Scientist: The target is a YlbF/YmcA-type protein from Thermoactinomycetaceae, annotated as controlling the competence regulator ComK. The site is a long, largely helical surface, and the minibinder has 72 residues in two helices.

Target, possibly a single domain: MMTPAYEIRFDERLGIDRPLLHVEYEELPEELRQEFELKCQEVCARIPERIKCLEQEYLDRYEALKEAEDDETFYRLTDEMNDLSKTICDLNILFLYIEGTFLASSVHA

Starting binder: MRVEKLQREIAEYKKWIESFRENLEIIAAFVESGSSSSPFSEDREIIAGLMNGLPVFFDALRRFREEEEEEQ

Co-folded model of the target and the binder:
Amino acid sequence: MMTPAYEIRFDERLGIDRPLLHVEYEELPEELRQEFELKCQEVCARIPERIKCLEQEYLDRYEALKEAEDDETFYRLTDEMNDLSKTICDLNILFLYIEGTFLASSVHA
Amino acid sequence: MRVEKLQREIAEYKKWIESFRENLEIIAAFVESGSSSSPFSEDREIIAGLMNGLPVFFDALRRFREEEEEEQ
Repeated sequence: MMTPAYEIRFDERLGIDRPLLHVEYEELPEELRQEFELKCQEVCARIPERIKCLEQEYLDRYEALKEAEDDETFYRLTDEMNDLSKTICDLNILFLYIEGTFLASSVHA
Repeated sequence: MRVEKLQREIAEYKKWIESFRENLEIIAAFVESGSSSSPFSEDREIIAGLMNGLPVFFDALRRFREEEEEEQ
């Protein structure tokens, strides 16, 4: 009883909760599988809002980038913007992964 | 089957996004090279141009997500 079949864990880099399976998806008892799928739907519903926040942070930094006068500030801003872009990509990949792996076959099958 | 078609479409979108993510790694390497080796505004203008173009890509990613949700 020390390891649950799944958990929802906060991912600090992405800034959202994400699902983590400790057993194969096909091994989940029916009630746990339905619970897991509901949690996955909740995660997917929050991803667009998180992406909007990151896109705004990107745009704010781009406005500051246009006015940067020194190299240190300029390169720091571009580094931060590139990291935001990677996070946005990873959130989109996570969304598609959850949709394709856990939600497409259960919702429409 | 409808489920198989949806999963193929998702896989194609993921490949496209992963290719774009690879380009971000190339941009990061270019930024690191510029920050250590070039004092001239030419590198800054090239980098600023690249950063100005990324929001168009973010819009494309959003449209992909919205199309998937509508197909659900």

Colleague: All structures here are modelled, and every verdict on binding is a prediction drawn from them, not a measurement.

Scientist: The first round changes binder Val3 to Ala and Ser35 to Arg. Val3 grazes target Ala104, and Ser35 rests on target Tyr75. Tell me whether this affects binding.

Colleague: It seems to: predicted binding improves, making this the current lead. Ala3 has no stable contact, while Arg35 keeps Tyr75 and forms a salt bridge with target Asp79. That charge pair is a plausible cause, though the changes come together.

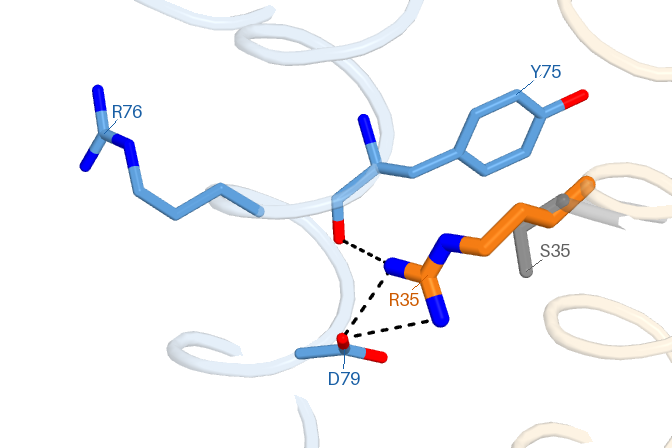
Ser35 to Arg by target Tyr75, Arg76 and Asp79, with the old side chain gray, the new one orange and target residues blue. The close-ups each come from a single predicted structure, whose polar contacts are dashed; some don't hold up in repeat predictions, and the text doesn't count them.

Scientist: Next come Arg44 to Glu and Arg65 to Lys. Arg44 touches target Phe74 and hydrogen-bonds to the Ala68 backbone. Arg65 lies against target Ile51 and Phe95 and hydrogen-bonds to Asn92. Is the interaction likely to be reinforced?

Colleague: No, likely badly undermined, with no reliable complex modelled. Glu would put negative charge near target Asp71, and Lys lacks arginine's broad hydrogen-bonding head. Either could matter.

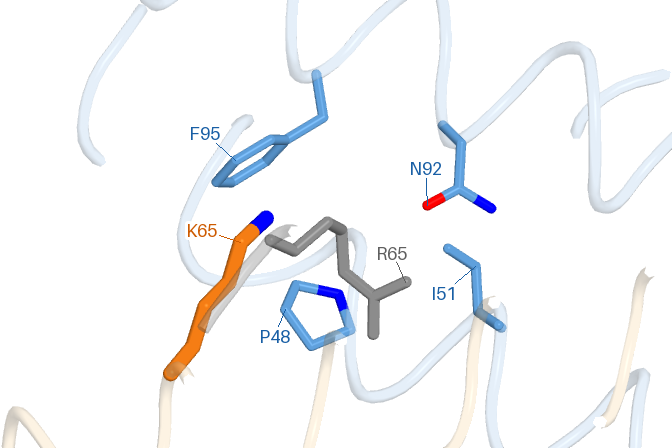
Arg65 to Lys, overlaid on the earlier pose, by target Ile51, Asn92 and Phe95.

Scientist: Met51 nestles among target Tyr62, Leu65, Thr78 and Met81, its backbone hydrogen-bonding to Tyr58. Can a Met51 to Ala variant out-bind the current lead?

Colleague: No, it is predicted to fall far short, with no dependable placement. Alanine's methyl group probably leaves that mostly hydrophobic pocket unfilled.

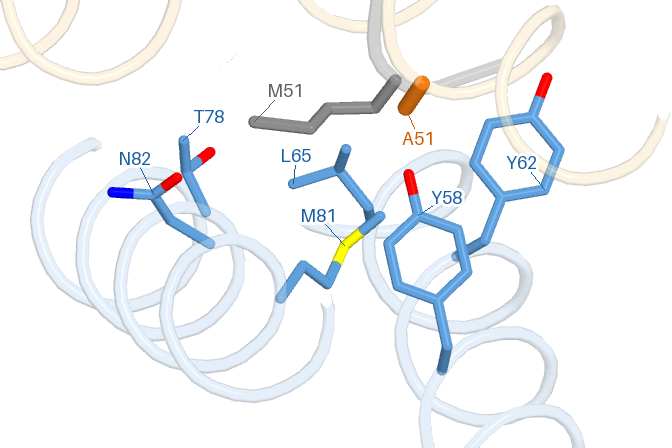
Met51 to Ala among target Tyr58, Tyr62, Leu65, Thr78 and Met81.

Scientist: Phe58 sits against target Glu55, Tyr58, Ser85 and Ile88. Would dropping Phe58 to Met from the panel mean missing a better binder?

Colleague: No, drop it; predicted binding declines steeply and the pose becomes uncertain. Methionine is hydrophobic too, so the site may need the broad, rigid ring.

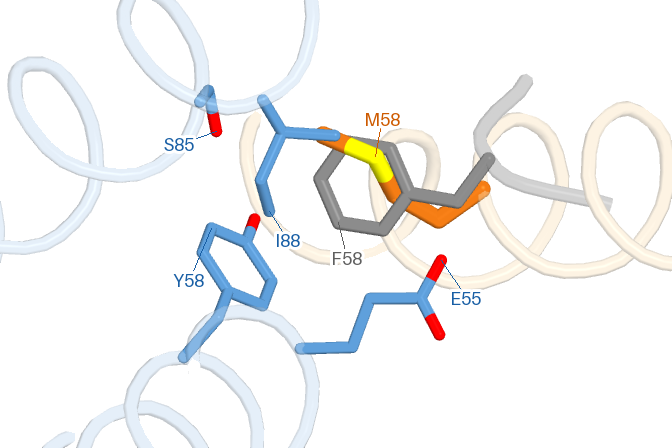
Phe58 to Met by target Glu55, Tyr58, Ser85 and Ile88.

Scientist: Now Phe20 to Leu, Gly34 to Tyr and Leu61 to Ser. The originals meet target Cys89, Tyr75 and Asn92 respectively, Gly34 through a backbone hydrogen bond. Is binding tightened or loosened?

Colleague: Greatly loosened, by the look of the prediction, which settles on no clear pose. Two hydrophobic side chains shrink and a ring replaces glycine, and the effects can't be separated.

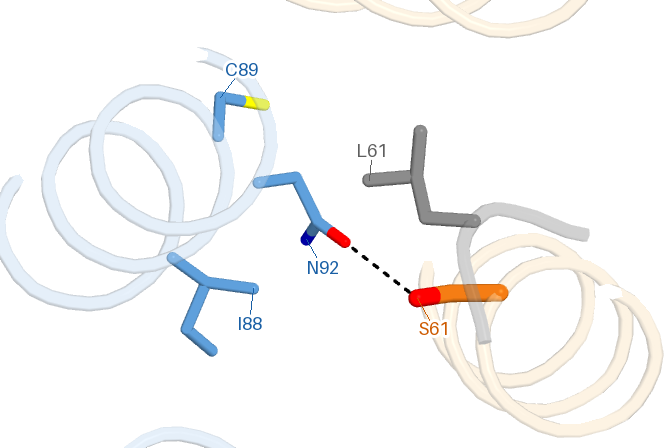
Leu61 to Ser by target Ile88, Cys89 and Asn92.

Scientist: Take Arg44 to Trp, Leu61 to His and Phe64 to Met. Arg44 contacts target Ala68 and Phe74, Leu61 meets Asn92, and Phe64 meets Leu96. Do these affect binding?

Colleague: They seem to: predicted binding weakens sharply, without a credible complex. Trp lacks arginine's charge and His is more polar than leucine, but any of the three could be responsible.

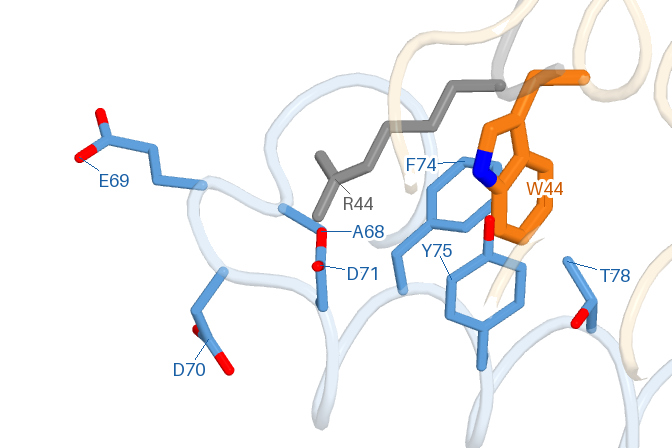
Arg44 to Trp, overlaid on the earlier pose, by target Ala68, Asp71 and Phe74.

Scientist: Ile17 lies on target Cys89 and Ile93, Ile47 lies on Phe74 and Thr78, and Glu68 brushes Leu96. Are Ile17 to Lys, Ile47 to Met and Glu68 to Trp likely to reinforce the interaction?

Colleague: No, they likely undermine it severely, leaving the docking unresolved. Lysine's charge on a hydrophobic patch is one suspect.

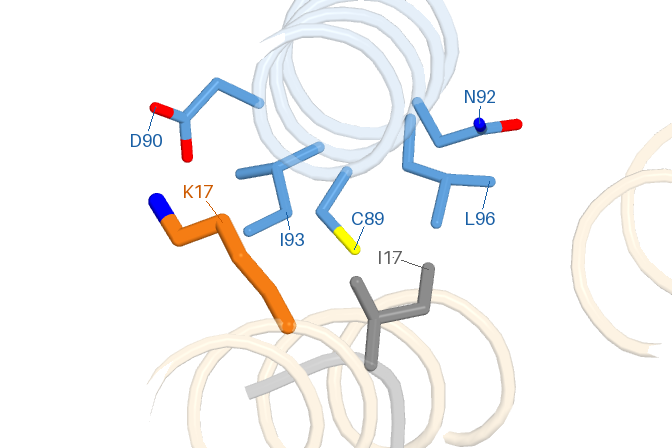
Ile17 to Lys, overlaid on the earlier pose, by target Cys89, Ile93 and Leu96.

Scientist: Leu6 skims target Ala104, Phe20 touches Cys89, and Arg65 contacts Ile51, Asn92 and Phe95. Can Leu6 to Ile, Phe20 to Arg and Arg65 to Ala together out-bind the current lead?

Colleague: No, they are predicted to fall well short, with no trustworthy pose. Ala65 cannot supply arginine's reach or hydrogen bond, and Arg20 puts charge where a ring was. Both may contribute.

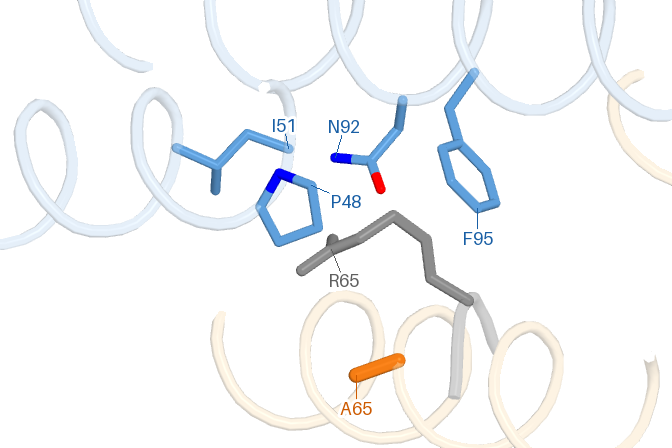
Arg65 to Ala, overlaid on the earlier pose, by target Ile51, Asn92 and Phe95.

Scientist: Consider Ile17 to Leu, Arg35 to Lys and Asn52 to Glu. Ile17 touches target Cys89 and Ile93, Arg35 holds Tyr75 and Asp79, and Asn52 touches Tyr62. Would skipping this variant cost us a better binder?

Colleague: No, skip it; predicted binding declines. Leu17 adds target Asn92 and Glu52 keeps Tyr62, but Lys35 retains only Tyr75. Binder Glu25 also loses its salt bridge to target Lys86. The two missing charge pairs may contribute.

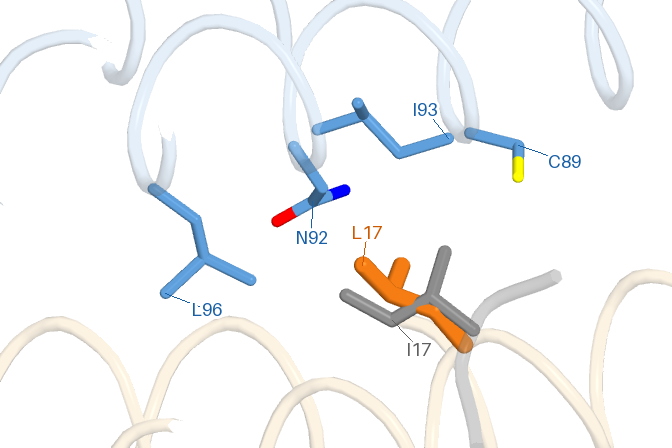
Ile17 to Leu by target Cys89, Asn92, Ile93 and Leu96.

Scientist: In the current lead, Ile17 rests on target Cys89 and Ile93, Glu25 pairs with Lys86, and Leu54 touches Tyr58. With Ile17 to Val, Glu25 to Lys and Leu54 to Phe, is binding tightened or loosened?

Colleague: Much loosened in the prediction, and no convincing arrangement emerges. Lys25 could turn attraction to target Lys86 into repulsion, though the two size changes may also matter.

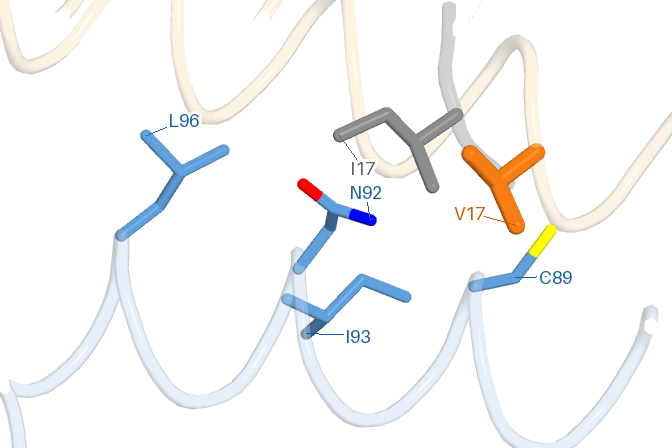
Ile17 to Val, overlaid on the earlier pose, by target Cys89, Ile93 and Leu96.

Scientist: Glu18 just reaches target Ile93, and Ile27 just reaches Asn82. Tell me whether Glu18 to Met and Ile27 to Leu affect binding.

Colleague: They seem to: predicted binding improves, and this becomes the current lead. Met18 still only grazes Ile93, while Leu27 settles against Asn82 and binder Glu25 packs against target Lys86. A snugger fit may help, but neither change is isolated.

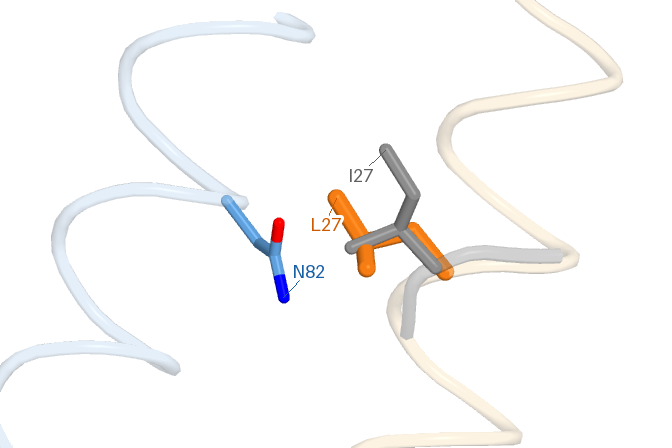
Ile27 to Leu by target Asn82.

Scientist: The binder's terminal Gln72 hydrogen-bonds to target Glu99. Is Gln72 to Arg likely to reinforce the interaction?

Colleague: Yes, likely reinforced, so it joins the current lead. Arg72 forms a salt bridge with Glu99, lies against it and target Leu103, and hydrogen-bonds to the Leu103 backbone. Positive charge and longer reach appear to suit this acidic spot.

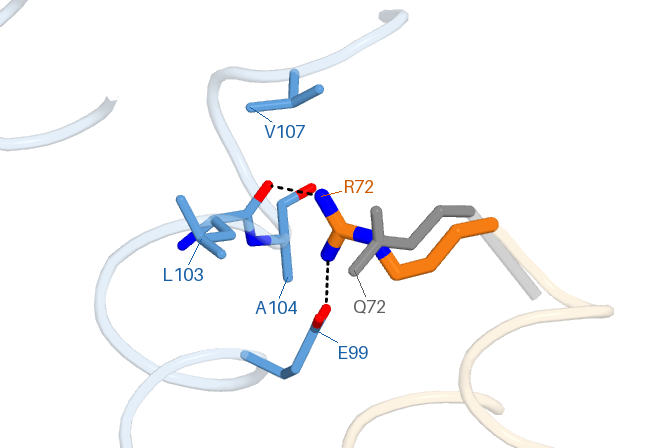
Gln72 to Arg by target Glu99, Leu103, Ala104 and Val107.

Scientist: Leu24 lies against target Ser85 and Lys86, with a backbone hydrogen bond to Asn82. Can Leu24 to Ile out-bind the current lead?

Colleague: No, it is predicted to fall short. Ile24 touches all three but loses the hydrogen bond, and binder Tyr13 and Leu61 lose contact with target Leu96 and Cys89, respectively. Branching nearer the backbone may shift how the helix sits.

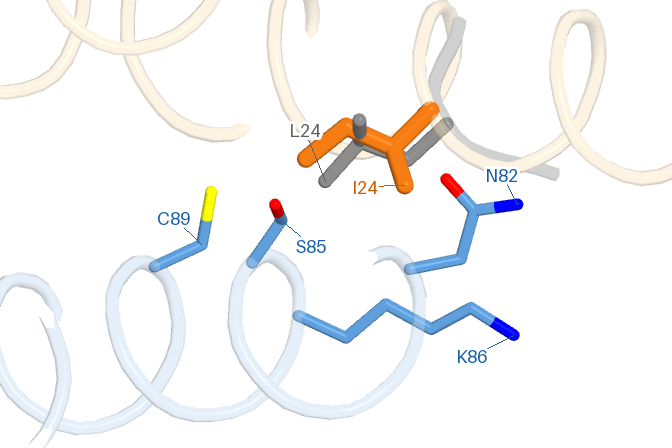
Leu24 to Ile by target Asn82, Ser85, Lys86 and Cys89.

Scientist: Phe20 meets target Cys89, and Phe58 meets Glu55, Tyr58, Ser85 and Ile88. Would leaving out Phe20 to Leu with Phe58 to Ile mean missing a better binder?

Colleague: No, leave it out; predicted binding declines drastically, with no secure pose. That fits a need for the ring at 58, although Leu20 may share the responsibility.

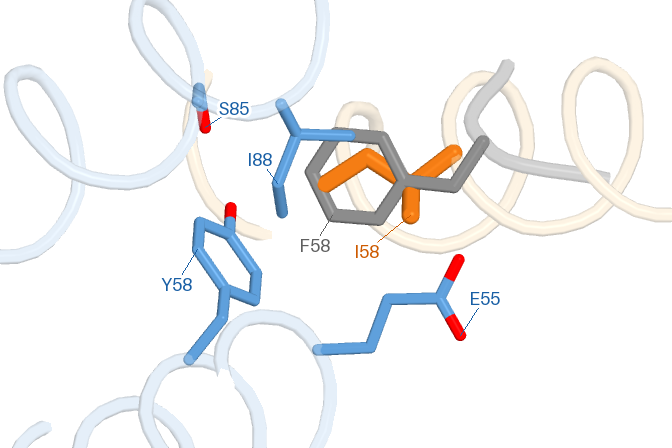
Phe58 to Ile by target Glu55, Tyr58, Ser85 and Ile88.

Scientist: What about Ile17 to Leu alone, at the contact with target Cys89 and Ile93? Tightened or loosened?

Colleague: Loosened, going by the model. Leu17 keeps both and adds Asn92, but binder Gln7 loses a hydrogen bond to the backbone of target Gly100, and binder Leu61 and Glu68 lose packing. Isoleucine's particular shape seems to matter, and this change may partly explain the earlier Leu17 combination.

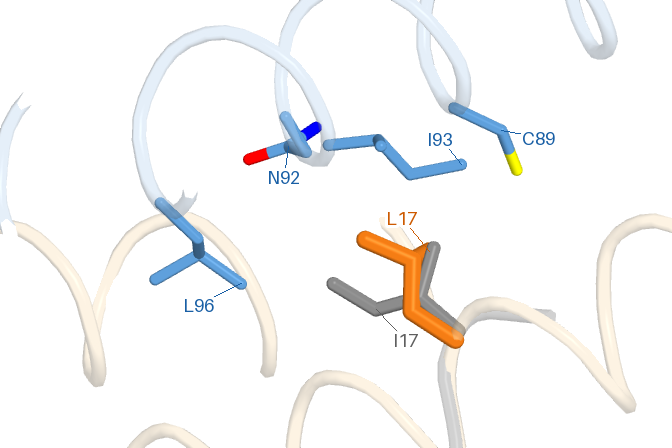
Ile17 to Leu by target Cys89, Asn92, Ile93 and Leu96.

Scientist: Now Met51 to Ala with Phe58 to Met. Met51 fills the pocket by target Tyr62 and Met81, and Phe58 lies by Tyr58 and Ile88. Does the pair affect binding?

Colleague: It seems to: predicted binding weakens greatly, with no well-defined complex. Each change does that alone, and nothing suggests they compensate for each other.

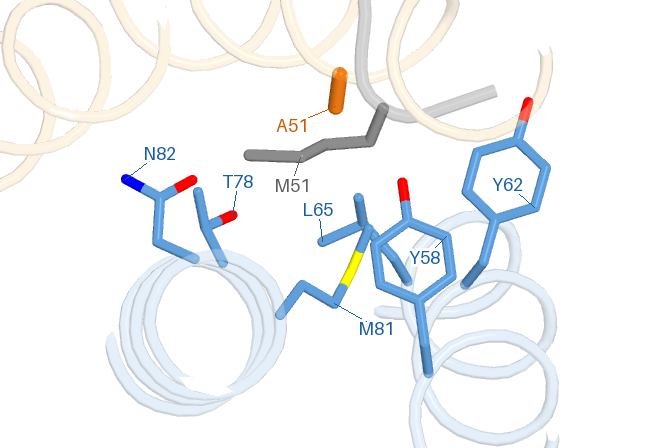
Met51 to Ala among target Tyr58, Tyr62, Leu65, Thr78 and Met81.

Scientist: Phe40 brushes target Asp71, and Leu61 touches Cys89 and Asn92. Are Phe40 to Ile and Leu61 to Glu likely to reinforce the interaction?

Colleague: No, they likely undermine it heavily, and the placement is unreliable. Ser, His and Glu at 61 all accompany large losses, suggesting polarity fits poorly there, though none comes alone.

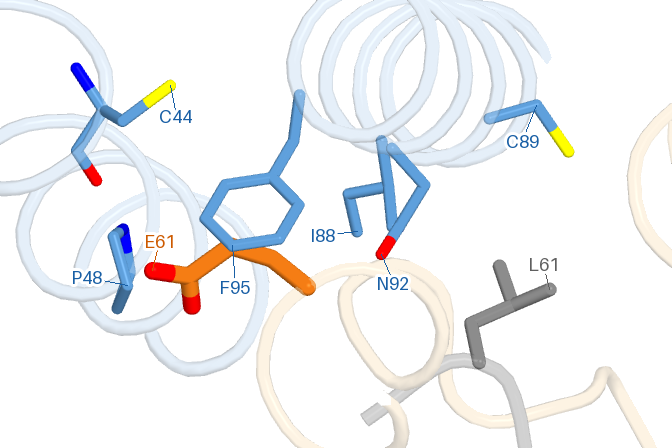
Leu61 to Glu, overlaid on the earlier pose, by target Ile88, Cys89 and Asn92.

Scientist: Leu27 now only grazes target Asn82, while Arg44 contacts Ala68 and Phe74 and forms a salt bridge with Asp71. Can Leu27 to Glu with Arg44 to Met out-bind the current lead?

Colleague: No, it is predicted to fall far short, with no believable pose. Like Glu and Trp, Met at 44 cannot form that salt bridge. This is a possible common cause, but each comes with other changes.

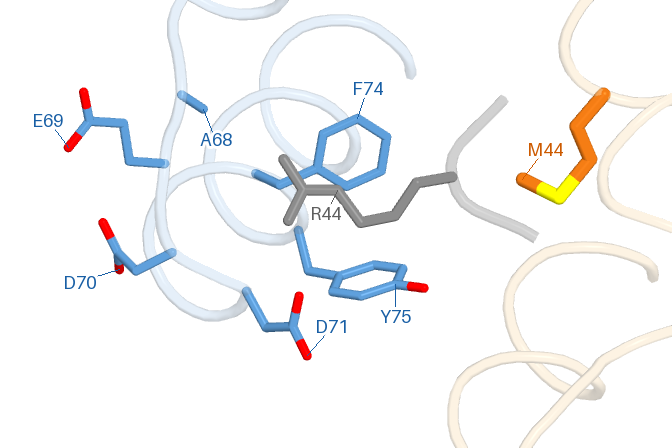
Arg44 to Met, overlaid on the earlier pose, by target Ala68, Asp71 and Phe74.

Scientist: Then Lys5 to Glu, Val31 to Thr and Glu68 to Ile. Lys5 has no lasting target contact, Val31 touches target Tyr75, and Glu68 lies against Leu96 and the like-charged Glu99. Would dropping this variant mean missing a better binder?

Colleague: Yes, keep it; it is predicted to bind better and becomes the current lead. Glu5 stays clear of the target, Thr31 hydrogen-bonds to Asn82, and Ile68 packs against Phe95 and Glu99. The new bond and relief of charge repulsion could both help.

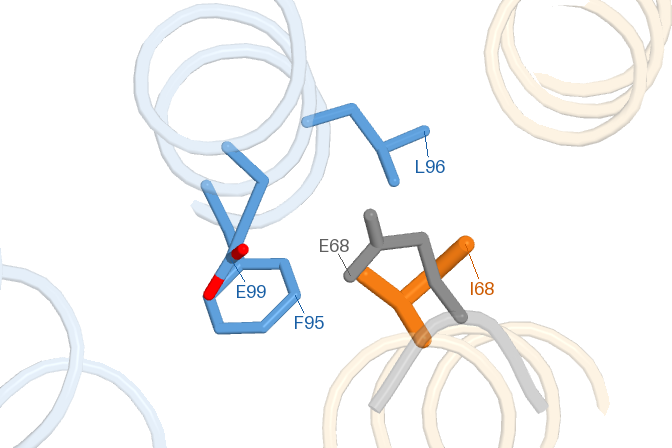
Glu68 to Ile by target Phe95, Leu96 and Glu99.

Scientist: Which design is best overall?

Colleague: That one, carrying Ala3, Glu5, Met18, Leu27, Thr31, Arg35, Ile68 and Arg72. It is predicted to bind far better than the start, with a confidently modelled interface.

Final binder: MRAEELQREIAEYKKWIMSFRENLEILAAFTESGRSSSPFSEDREIIAGLMNGLPVFFDALRRFREEIEEER

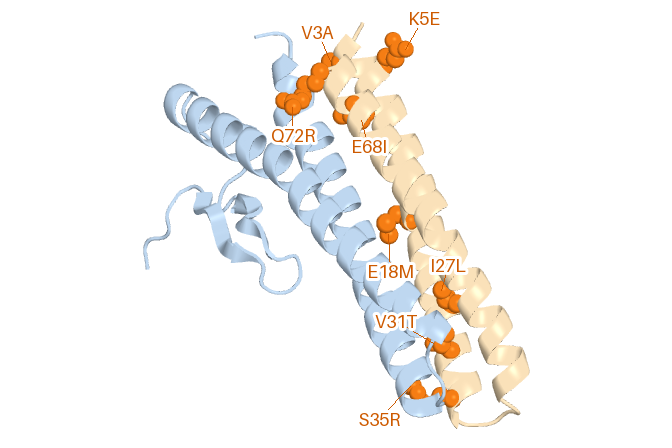
The final complex, with the target pale blue, the binder pale orange and side chains differing from the start as orange spheres.

Scientist: So what does this target want from a binder?

Colleague: The predictions favor a closely fitted hydrophobic center: long Met51 in the pocket by target Tyr62, Leu65 and Met81, aromatic Phe58 against Tyr58 and Ile88, Ile17 on Ile93, and Leu24 by Ser85 and Lys86. Single changes support each of these.

Around that center they favor complementary charges, most clearly Arg72 at target Glu99. Evidence from combined changes also points to Arg35 at Asp79, Arg44 at Asp71, Glu25 at Lys86, Arg65 and nonpolar Leu61 by Asn92, a Thr31 hydroxyl at Asn82, and uncharged Ile68 by Phe95.

They argue against emptying the Met51 pocket, removing the Phe58 ring and, less certainly, putting charge on hydrophobic contacts or like charges face to face. Even exchanging leucine and isoleucine at binder positions 17 and 24 is predicted to weaken binding.